# Side-chain changes in a minibinder against a flavin mononucleotide-binding protein

The site on this Flavobacteriaceae flavin mononucleotide-binding protein posed a problem of mixed chemistry. Aromatic and aliphatic side chains lay among charged and polar ones, so a binder had to cover greasy surface without stranding groups that need water or a partner. All structures and binding effects described here were computed, and none was measured.

Target sequence: MIKNLEIQQCIQLLGKNYIARLGYIYGSTPHVIPITYFHDAEEKCIISYSSEGHKLDAMRRFDSVSLQVDEITDVHHWQSVLVQGRFQELKGSTAKKYLHKFAEGVQRIIEDHDGDAKFISDFSSRIFGKEAPVVFIIRINAINGKERTGK

Starting binder, 79 residues: MNFDNFSLEELEQFVLENPEKIKEYAEALARYLIRHFGNPRIEIRIAFFFELYFPLAESPEEAAEDFLEFLRSLKKLAQ

Co-folded model of the target and the binder:
């Protein structure tokens, strides 16, 4: 049986995860890539970062984006949330403030996964990036979710 | 540069006196913090700081202030 999630179930799914699929438009073509994110439920936004590149260029030109998060046990048991919103690049002290929220939020989620050594190792290998990241948010316009339970 | 024989106070003094050098020495500073605190959970905080937050500083003075503030947060966590 497939049915809609209530908004609080959607918020719970967003709050338990830190990897999502970001959807954006380049030209007339949809693109989907994985990103690390944090959902700030109070400010109604998704916080993330990116290096310079094609995805940032695309979102600067056309700011309508989507973000998808799921938890899938099998074909009969899953939850999926779709966020629709607008890209907004942050600079200066605002970027630092939101990046602080991002780092604290994601770290707490990772620690709740019992400090998996693989997670820690993966993050450690990224210590010395040479470019400053571009901090951005997705201002949320809509949150919708679906779940499947049973056959 | 190598900070292996620095005390925390000597490291803080170095950062205060040499703000223009601390981005250049980011790797050595990170190694010092990892070695000094010796905690895997702190290693992930160090990774987030140096990869994401530290590069956002727009001046040597801001970078020094950000590092010292981060160091204070690590001291509290280690207690």
């Amino acid at each position: 049986m497939i049915k809609n999630l209530e908004i609080q179930q959607c918020i719970q799914l967003l709050g338990k995860n830190y990897i999502a699929r970001l959807g954006y438009i380049y030209g007339s073509t949809p693109h989907v890539i994985p990103i690390t994110y944090f959902h700030d439920a109070e400010e109604k936004c998704i916080i993330s970062y990116s290096s310079e590149g094609h995805k940032l260029d695309a979102m600067r030109r056309f700011d309508s984006v989507s973000l998808q998060v799921d938890e899938i046990t099998d074909v009969h048991h899953w939850q999926s949330v779709l966020v629709q919103g607008r890209f907004q690049e942050l600079k200066g002290s605002t970027a630092k403030k939101y990046l602080h929220k991002f780092a604290e939020g994601v770290q707490r989620i990772i620690e709740d996964h019992d400090g998996d050594a693989k997670f820690i190792s993966d993050f450690s290998s990224r210590i010395f990036g040479k470019e400053a990241p571009v901090v951005f948010i997705i201002r949320i316009n809509a949150i919708n979710g679906k779940e499947r339970t049973g056959k | 540069m190598n900070f292996d024989n620095f005390s925390l106070e000597e490291l803080e003094q170095f950062v205060l006196e040499n703000p223009e050098k601390i981005k250049e020495y980011a790797e050595a500073l990170a190694r010092y913090l990892i070695r000094h605190f010796g905690n895997p959970r702190i290693e992930i905080r160090i990774a987030f700081f140096f990869e994401l937050y530290f590069p956002l500083a727009e001046s040597p003075e801001e970078a020094a202030e950000d590092f010292l503030e981060f160091l204070r947060s690590l001291k509290k966590l280690a207690q």

Each variant was made from, and compared with, the current lead, initially the starting binder.

## Pro40Met, Arg41Pro and Tyr53Glu

The calculation disfavored this variant. In binder helix 3, Pro40 had grazed target Ile120, Arg41 had paired with target Glu111, and Tyr53 had rested against target Lys96. No reliable pose emerged. The new proline may have strained the helix, but no change was tested alone.

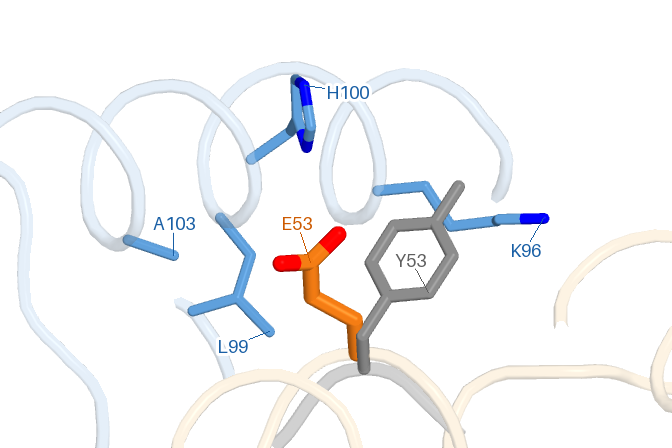
Tyr53Glu, with the old side chain gray, the new one orange, and target Lys96, Leu99, His100 and Ala103 blue. Dashes in these pictures mark polar contacts in a single prediction; the discussion ignores those that don't recur across predictions.

## Arg45Leu

Predicted binding was essentially unchanged, and the change was not kept. Arginine had lain against target Gln107, whereas leucine only brushed it and Ala103. Nearby, binder Arg41 switched its salt bridge from target Glu111 to Asp114, so gains may have offset losses.

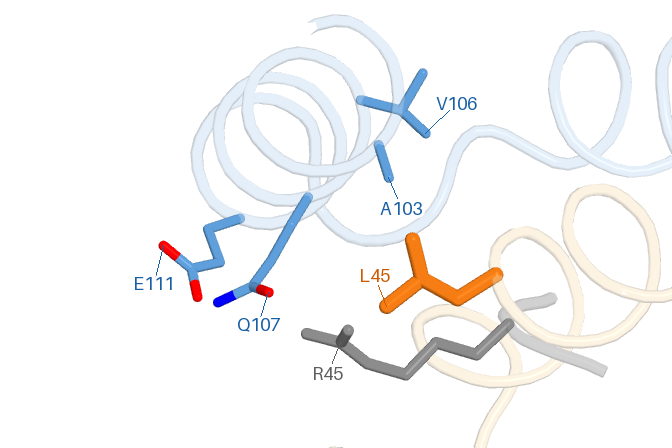
Arg45Leu near target Ala103 and Gln107.

## Ala57Phe

By the model, this variant was less likely to bind. The alanine sat in a binder loop with no lasting target contact, and the phenylalanine version could not be placed reliably, leaving the result unexplained.

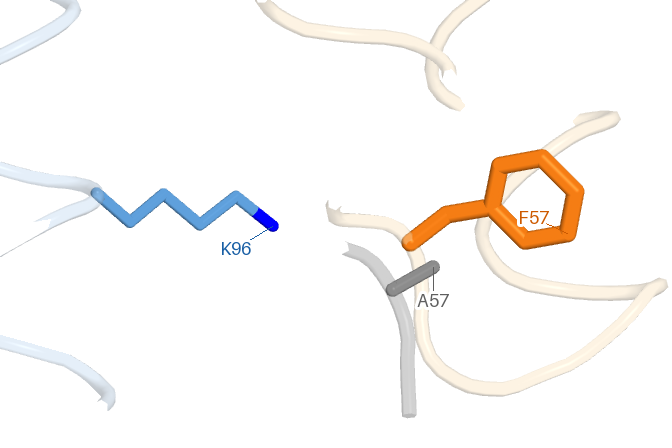
Ala57Phe with target Lys96.

## Ile44Trp

This change was strongly favored by the calculation and gave a new lead. From helix 3, isoleucine had touched target Gln107 and Phe123. Tryptophan spread across target Ala103, Val106, Gln107, Ile110 and Ile120 and hydrogen-bonded to Gln107. Its broad ring, which carries an NH donor, apparently suited a nonpolar patch bordered by an amide.

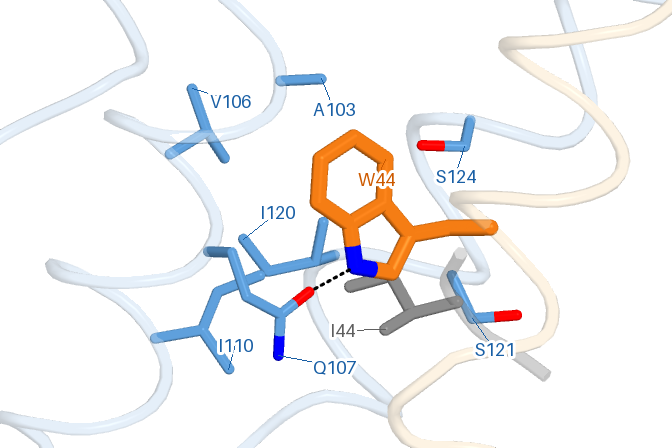
Ile44Trp among target Val106, Gln107, Ile110 and Ile120.

## Arg45Gln

The model made binding far less likely. In the current lead, Arg45 touched target Ala103 and formed a salt bridge with Glu104, which neutral glutamine could not do. With no dependable pose, and leucine tolerated here earlier, charge loss was at best a partial explanation.

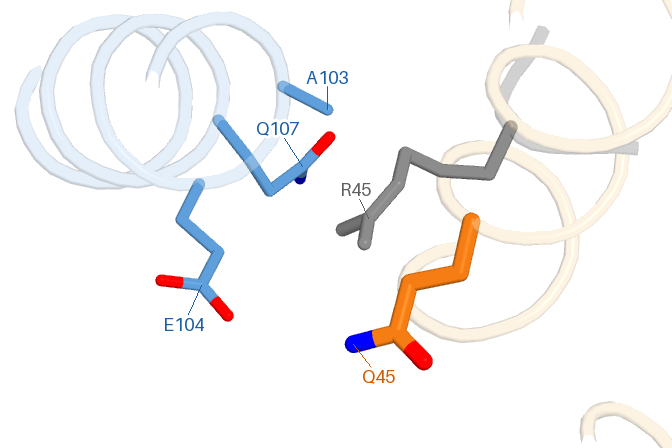
Arg45Gln beside target Ala103, Glu104 and Gln107.

## Glu62Ser

Serine was disfavored by the calculation. Glutamate on binder helix 4 had formed a salt bridge with target Lys96, which the short, uncharged replacement scarcely reached. Losing that charge pair probably accounted for the result.

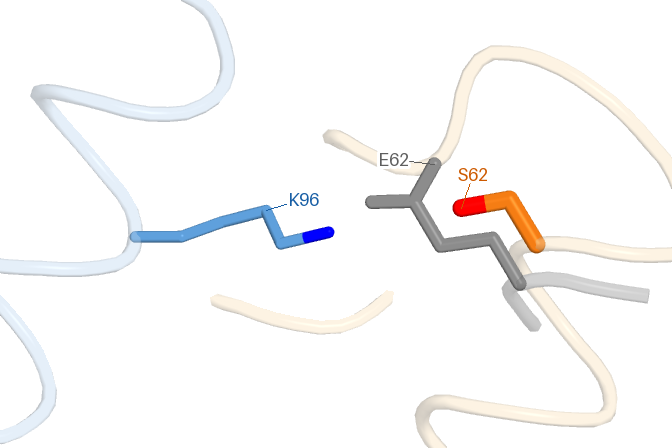
Glu62Ser with target Lys96.

## Arg45Asn, Glu51Gly and Leu52Asp

Together these changes were strongly disfavored by the calculation. Asn45 traded the salt bridge with target Glu104 for a hydrogen bond to Gln107, and Gly51 kept little contact with target Ile127. Leu52 had nestled against target Tyr49, Leu99 and Pro133; aspartate instead hydrogen-bonded to Tyr49 and paired with Lys130. The binder shifted, and its Trp44 lost the hydrogen bond to target Gln107. The new polar contacts seemingly failed to compensate, though no single change could be blamed.

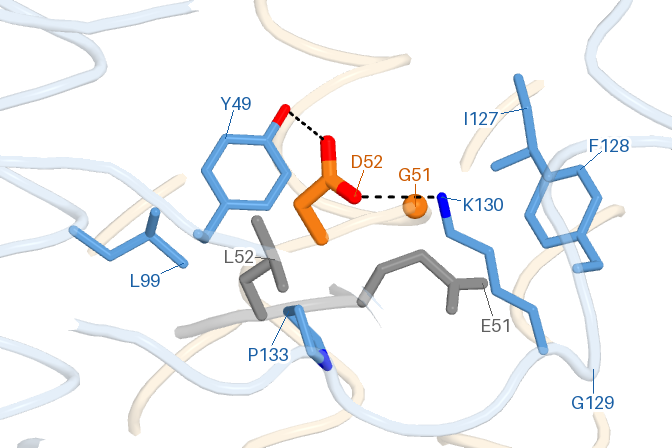
Leu52Asp and Glu51Gly near target Tyr49, Leu99, Ile127 and Lys130.

## Trp44Leu

With leucine, the design was much less likely to bind, by the model. The smaller side chain retained target Gln107 and Ile120 but gave up Ala103, Val106, Ile110 and the ring's hydrogen bond. Being hydrophobic appeared insufficient here.

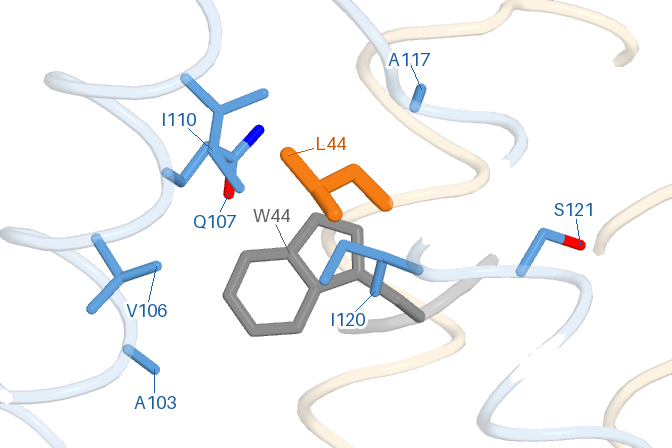
Trp44Leu among target Val106, Gln107, Ile110 and Ile120.

## Trp44Gln, Glu51Gly and Tyr53Trp

The calculation heavily disfavored this combination. It replaced the large ring at binder position 44, the glutamate against target Ile127, and the tyrosine against target Lys96 and Leu99. No trustworthy pose resulted. Losing Trp44 was a plausible cause, but glycine can also weaken a helix.

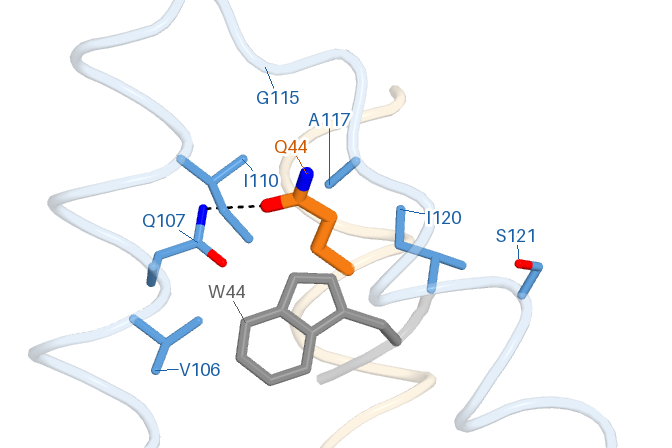
Trp44Gln near target Val106, Gln107, Ile110 and Ile120.

## Phe48Met

Methionine lowered the modelled likelihood of binding. Phenylalanine, midway along helix 3, had contacted target Tyr49, Leu99, Phe102 and Ala103, while methionine held only Phe102 and Ala103. A slim, flexible chain probably filled this hydrophobic space less well than a ring.

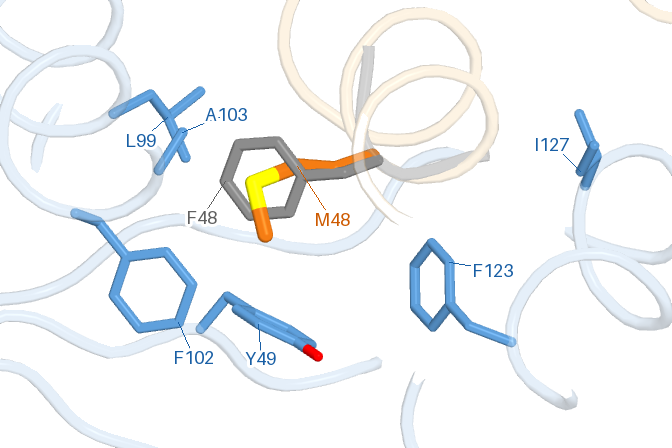
Phe48Met among target Tyr49, Leu99, Phe102 and Ala103.

## Trp44Phe

This variant was sharply disfavored by the calculation. Phenylalanine still met target Val106, Gln107, Ile110 and Ile120, but lacked the Ala103 contact and the hydrogen bond. Binder Arg45 also lost its hold on target Ala103 and Glu104. Tryptophan's reach, its donor or both seemed to matter beyond aromatic character.

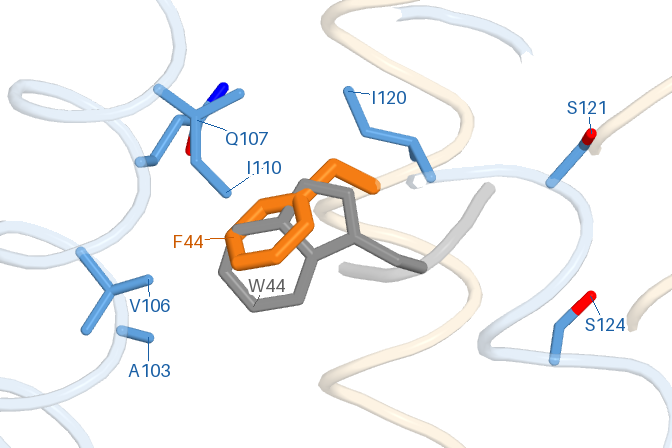
Trp44Phe beside target Ala103, Val106, Gln107 and Ile110.

## Arg41Tyr, Leu56Gln and Glu58Ser

The calculation favored this variant, which became the current lead. Tyr41 exchanged a salt bridge with target Glu111 for packing against Gln107 and Ile110. Gln56 preserved leucine's contacts with target Ala95 and Lys96 and added a hydrogen bond to the backbone of Gly92, in a loop. Binder position 58 made no persistent target contact before or after. The gain came although binder Arg45 lost its salt bridge, and could not be assigned to any one change.

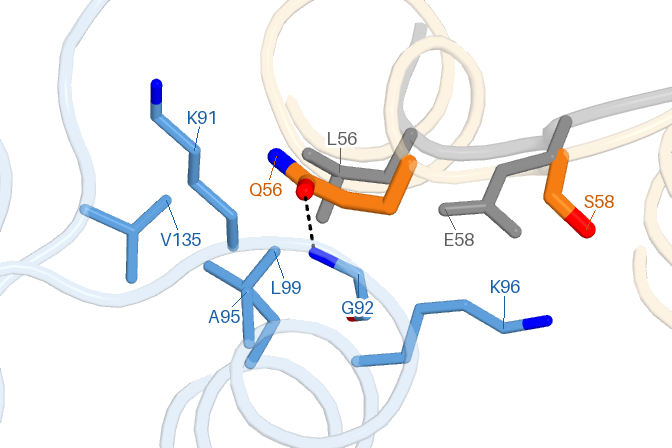
Leu56Gln and Glu58Ser with target Gly92, Ala95 and Lys96.

## Leu52Ile

The model had no clear preference, so leucine stayed. Isoleucine met the same target residues, Tyr49, Leu99 and Pro133. Binder Gln56 lost its hydrogen bond to target Gly92, perhaps balanced by new packing from binder Tyr41, Arg45 and Phe48.

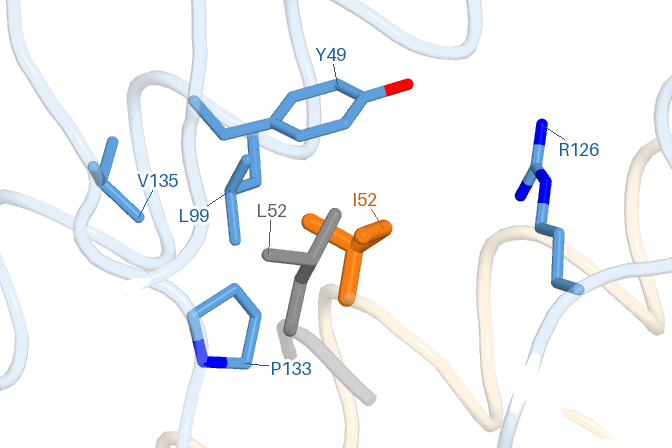
Leu52Ile among target Tyr49, Leu99 and Pro133.

## Leu52Val

Valine left predicted binding about level and was not carried forward. Although smaller, it still reached target Tyr49, Leu99 and Pro133, suggesting that nonpolar character mattered more here than exact shape.

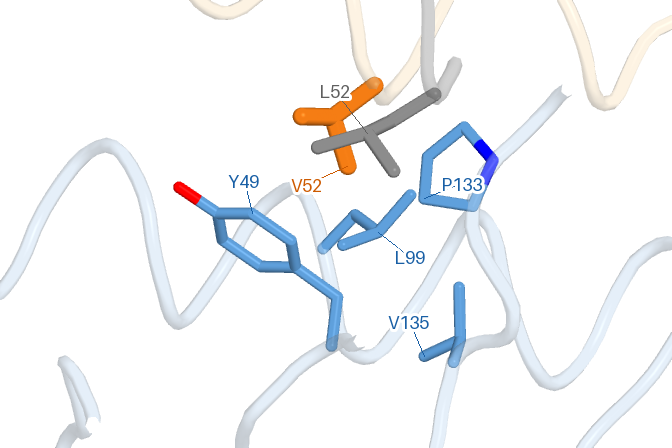
Leu52Val beside target Tyr49, Leu99 and Pro133.

## Phe48Lys, Leu52Lys and Tyr53Arg

By the model, this variant was far less likely to bind. All three original side chains had touched target Leu99, within a largely nonpolar surface. No credible pose was found, possibly because clustered positive charges were costly to bury there, close to target Lys96.

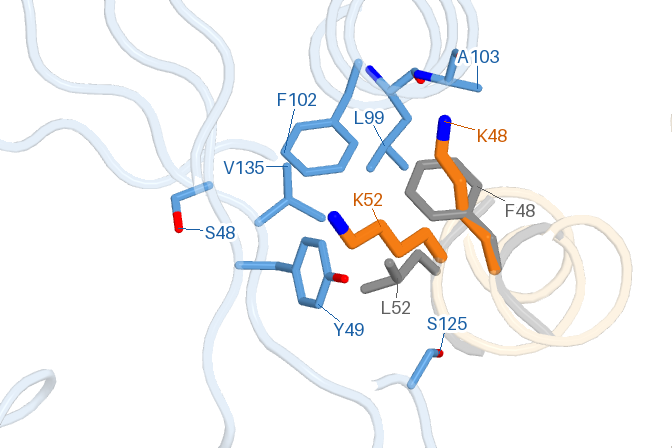
Phe48Lys and Leu52Lys, overlaid on the earlier design's pose, with target Tyr49, Leu99 and Phe102.

## Phe50Arg

Arginine was disfavored by the calculation. Phenylalanine on helix 3 had leaned on Phe128 in a target loop, whereas arginine found no stable target contact. Binder Ala26, Glu27 and Ala30, in helix 2, also lost Phe128, suggesting that the ring had supported a shared seat for it.

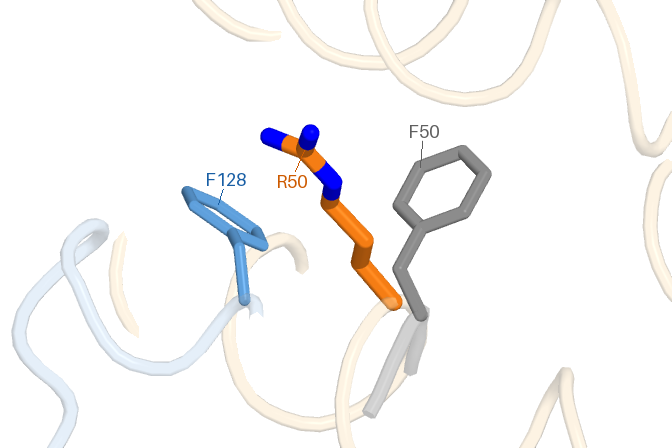
Phe50Arg with target Phe128.

## Glu51Met

Binding became more likely, by the model, and the change was kept. Glutamate had touched target Ile127 and hydrogen-bonded to the backbone of Phe128 and Gly129. Methionine instead settled against target Phe123, Arg126 and Pro133, and binder Arg45 regained its salt bridge with target Glu104. A flexible nonpolar chain probably cost less to bury here than a carboxylate.

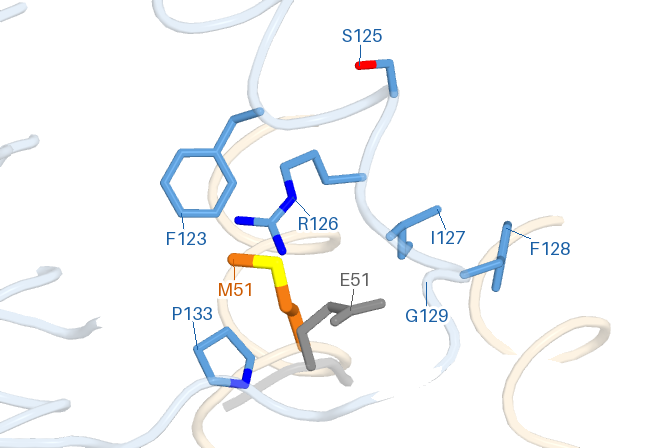
Glu51Met among target Phe123, Arg126, Ile127 and Pro133.

## The resulting design

The best design combined Arg41Tyr, Ile44Trp, Glu51Met, Leu56Gln and Glu58Ser. The calculation strongly favored it over the start, and its interface was predicted with confidence.

Final sequence: MNFDNFSLEELEQFVLENPEKIKEYAEALARYLIRHFGNPYIEWRIAFFFMLYFPQASSPEEAAEDFLEFLRSLKKLAQ

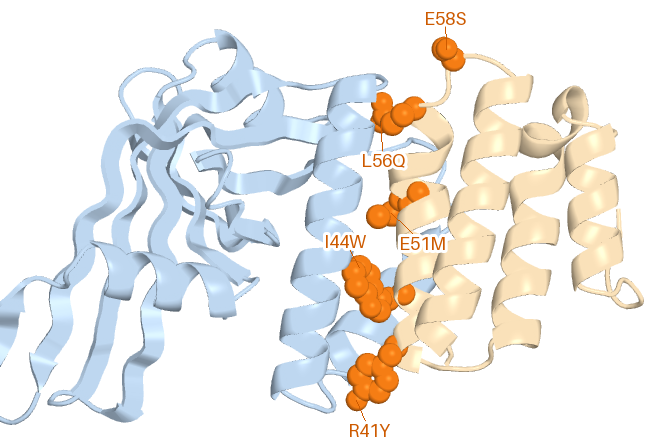
The final complex, with the target pale blue, the binder pale orange and the changed side chains as orange spheres.

## What the predictions favored

Binder helix 3 carried most of the interface. The clearest preference was for tryptophan at position 44, covering nonpolar surface while hydrogen-bonding to target Gln107. The predictions also favored phenylalanine at 48 and 50, methionine at 51, and an aliphatic residue at 52, where leucine, isoleucine and valine fared alike.

Around this core, they favored an acidic side chain at binder position 62, facing target Lys96, and arginine over glutamine at 45. Binder Tyr41 and Gln56 both hydrogen-bonded to the target backbone in the final model, but were supported only as a group with Ser58.

The calculations argued against shrinking binder position 44, introducing charge across the nonpolar face at 48, 50 and 52, or placing a bulky ring at loop position 57.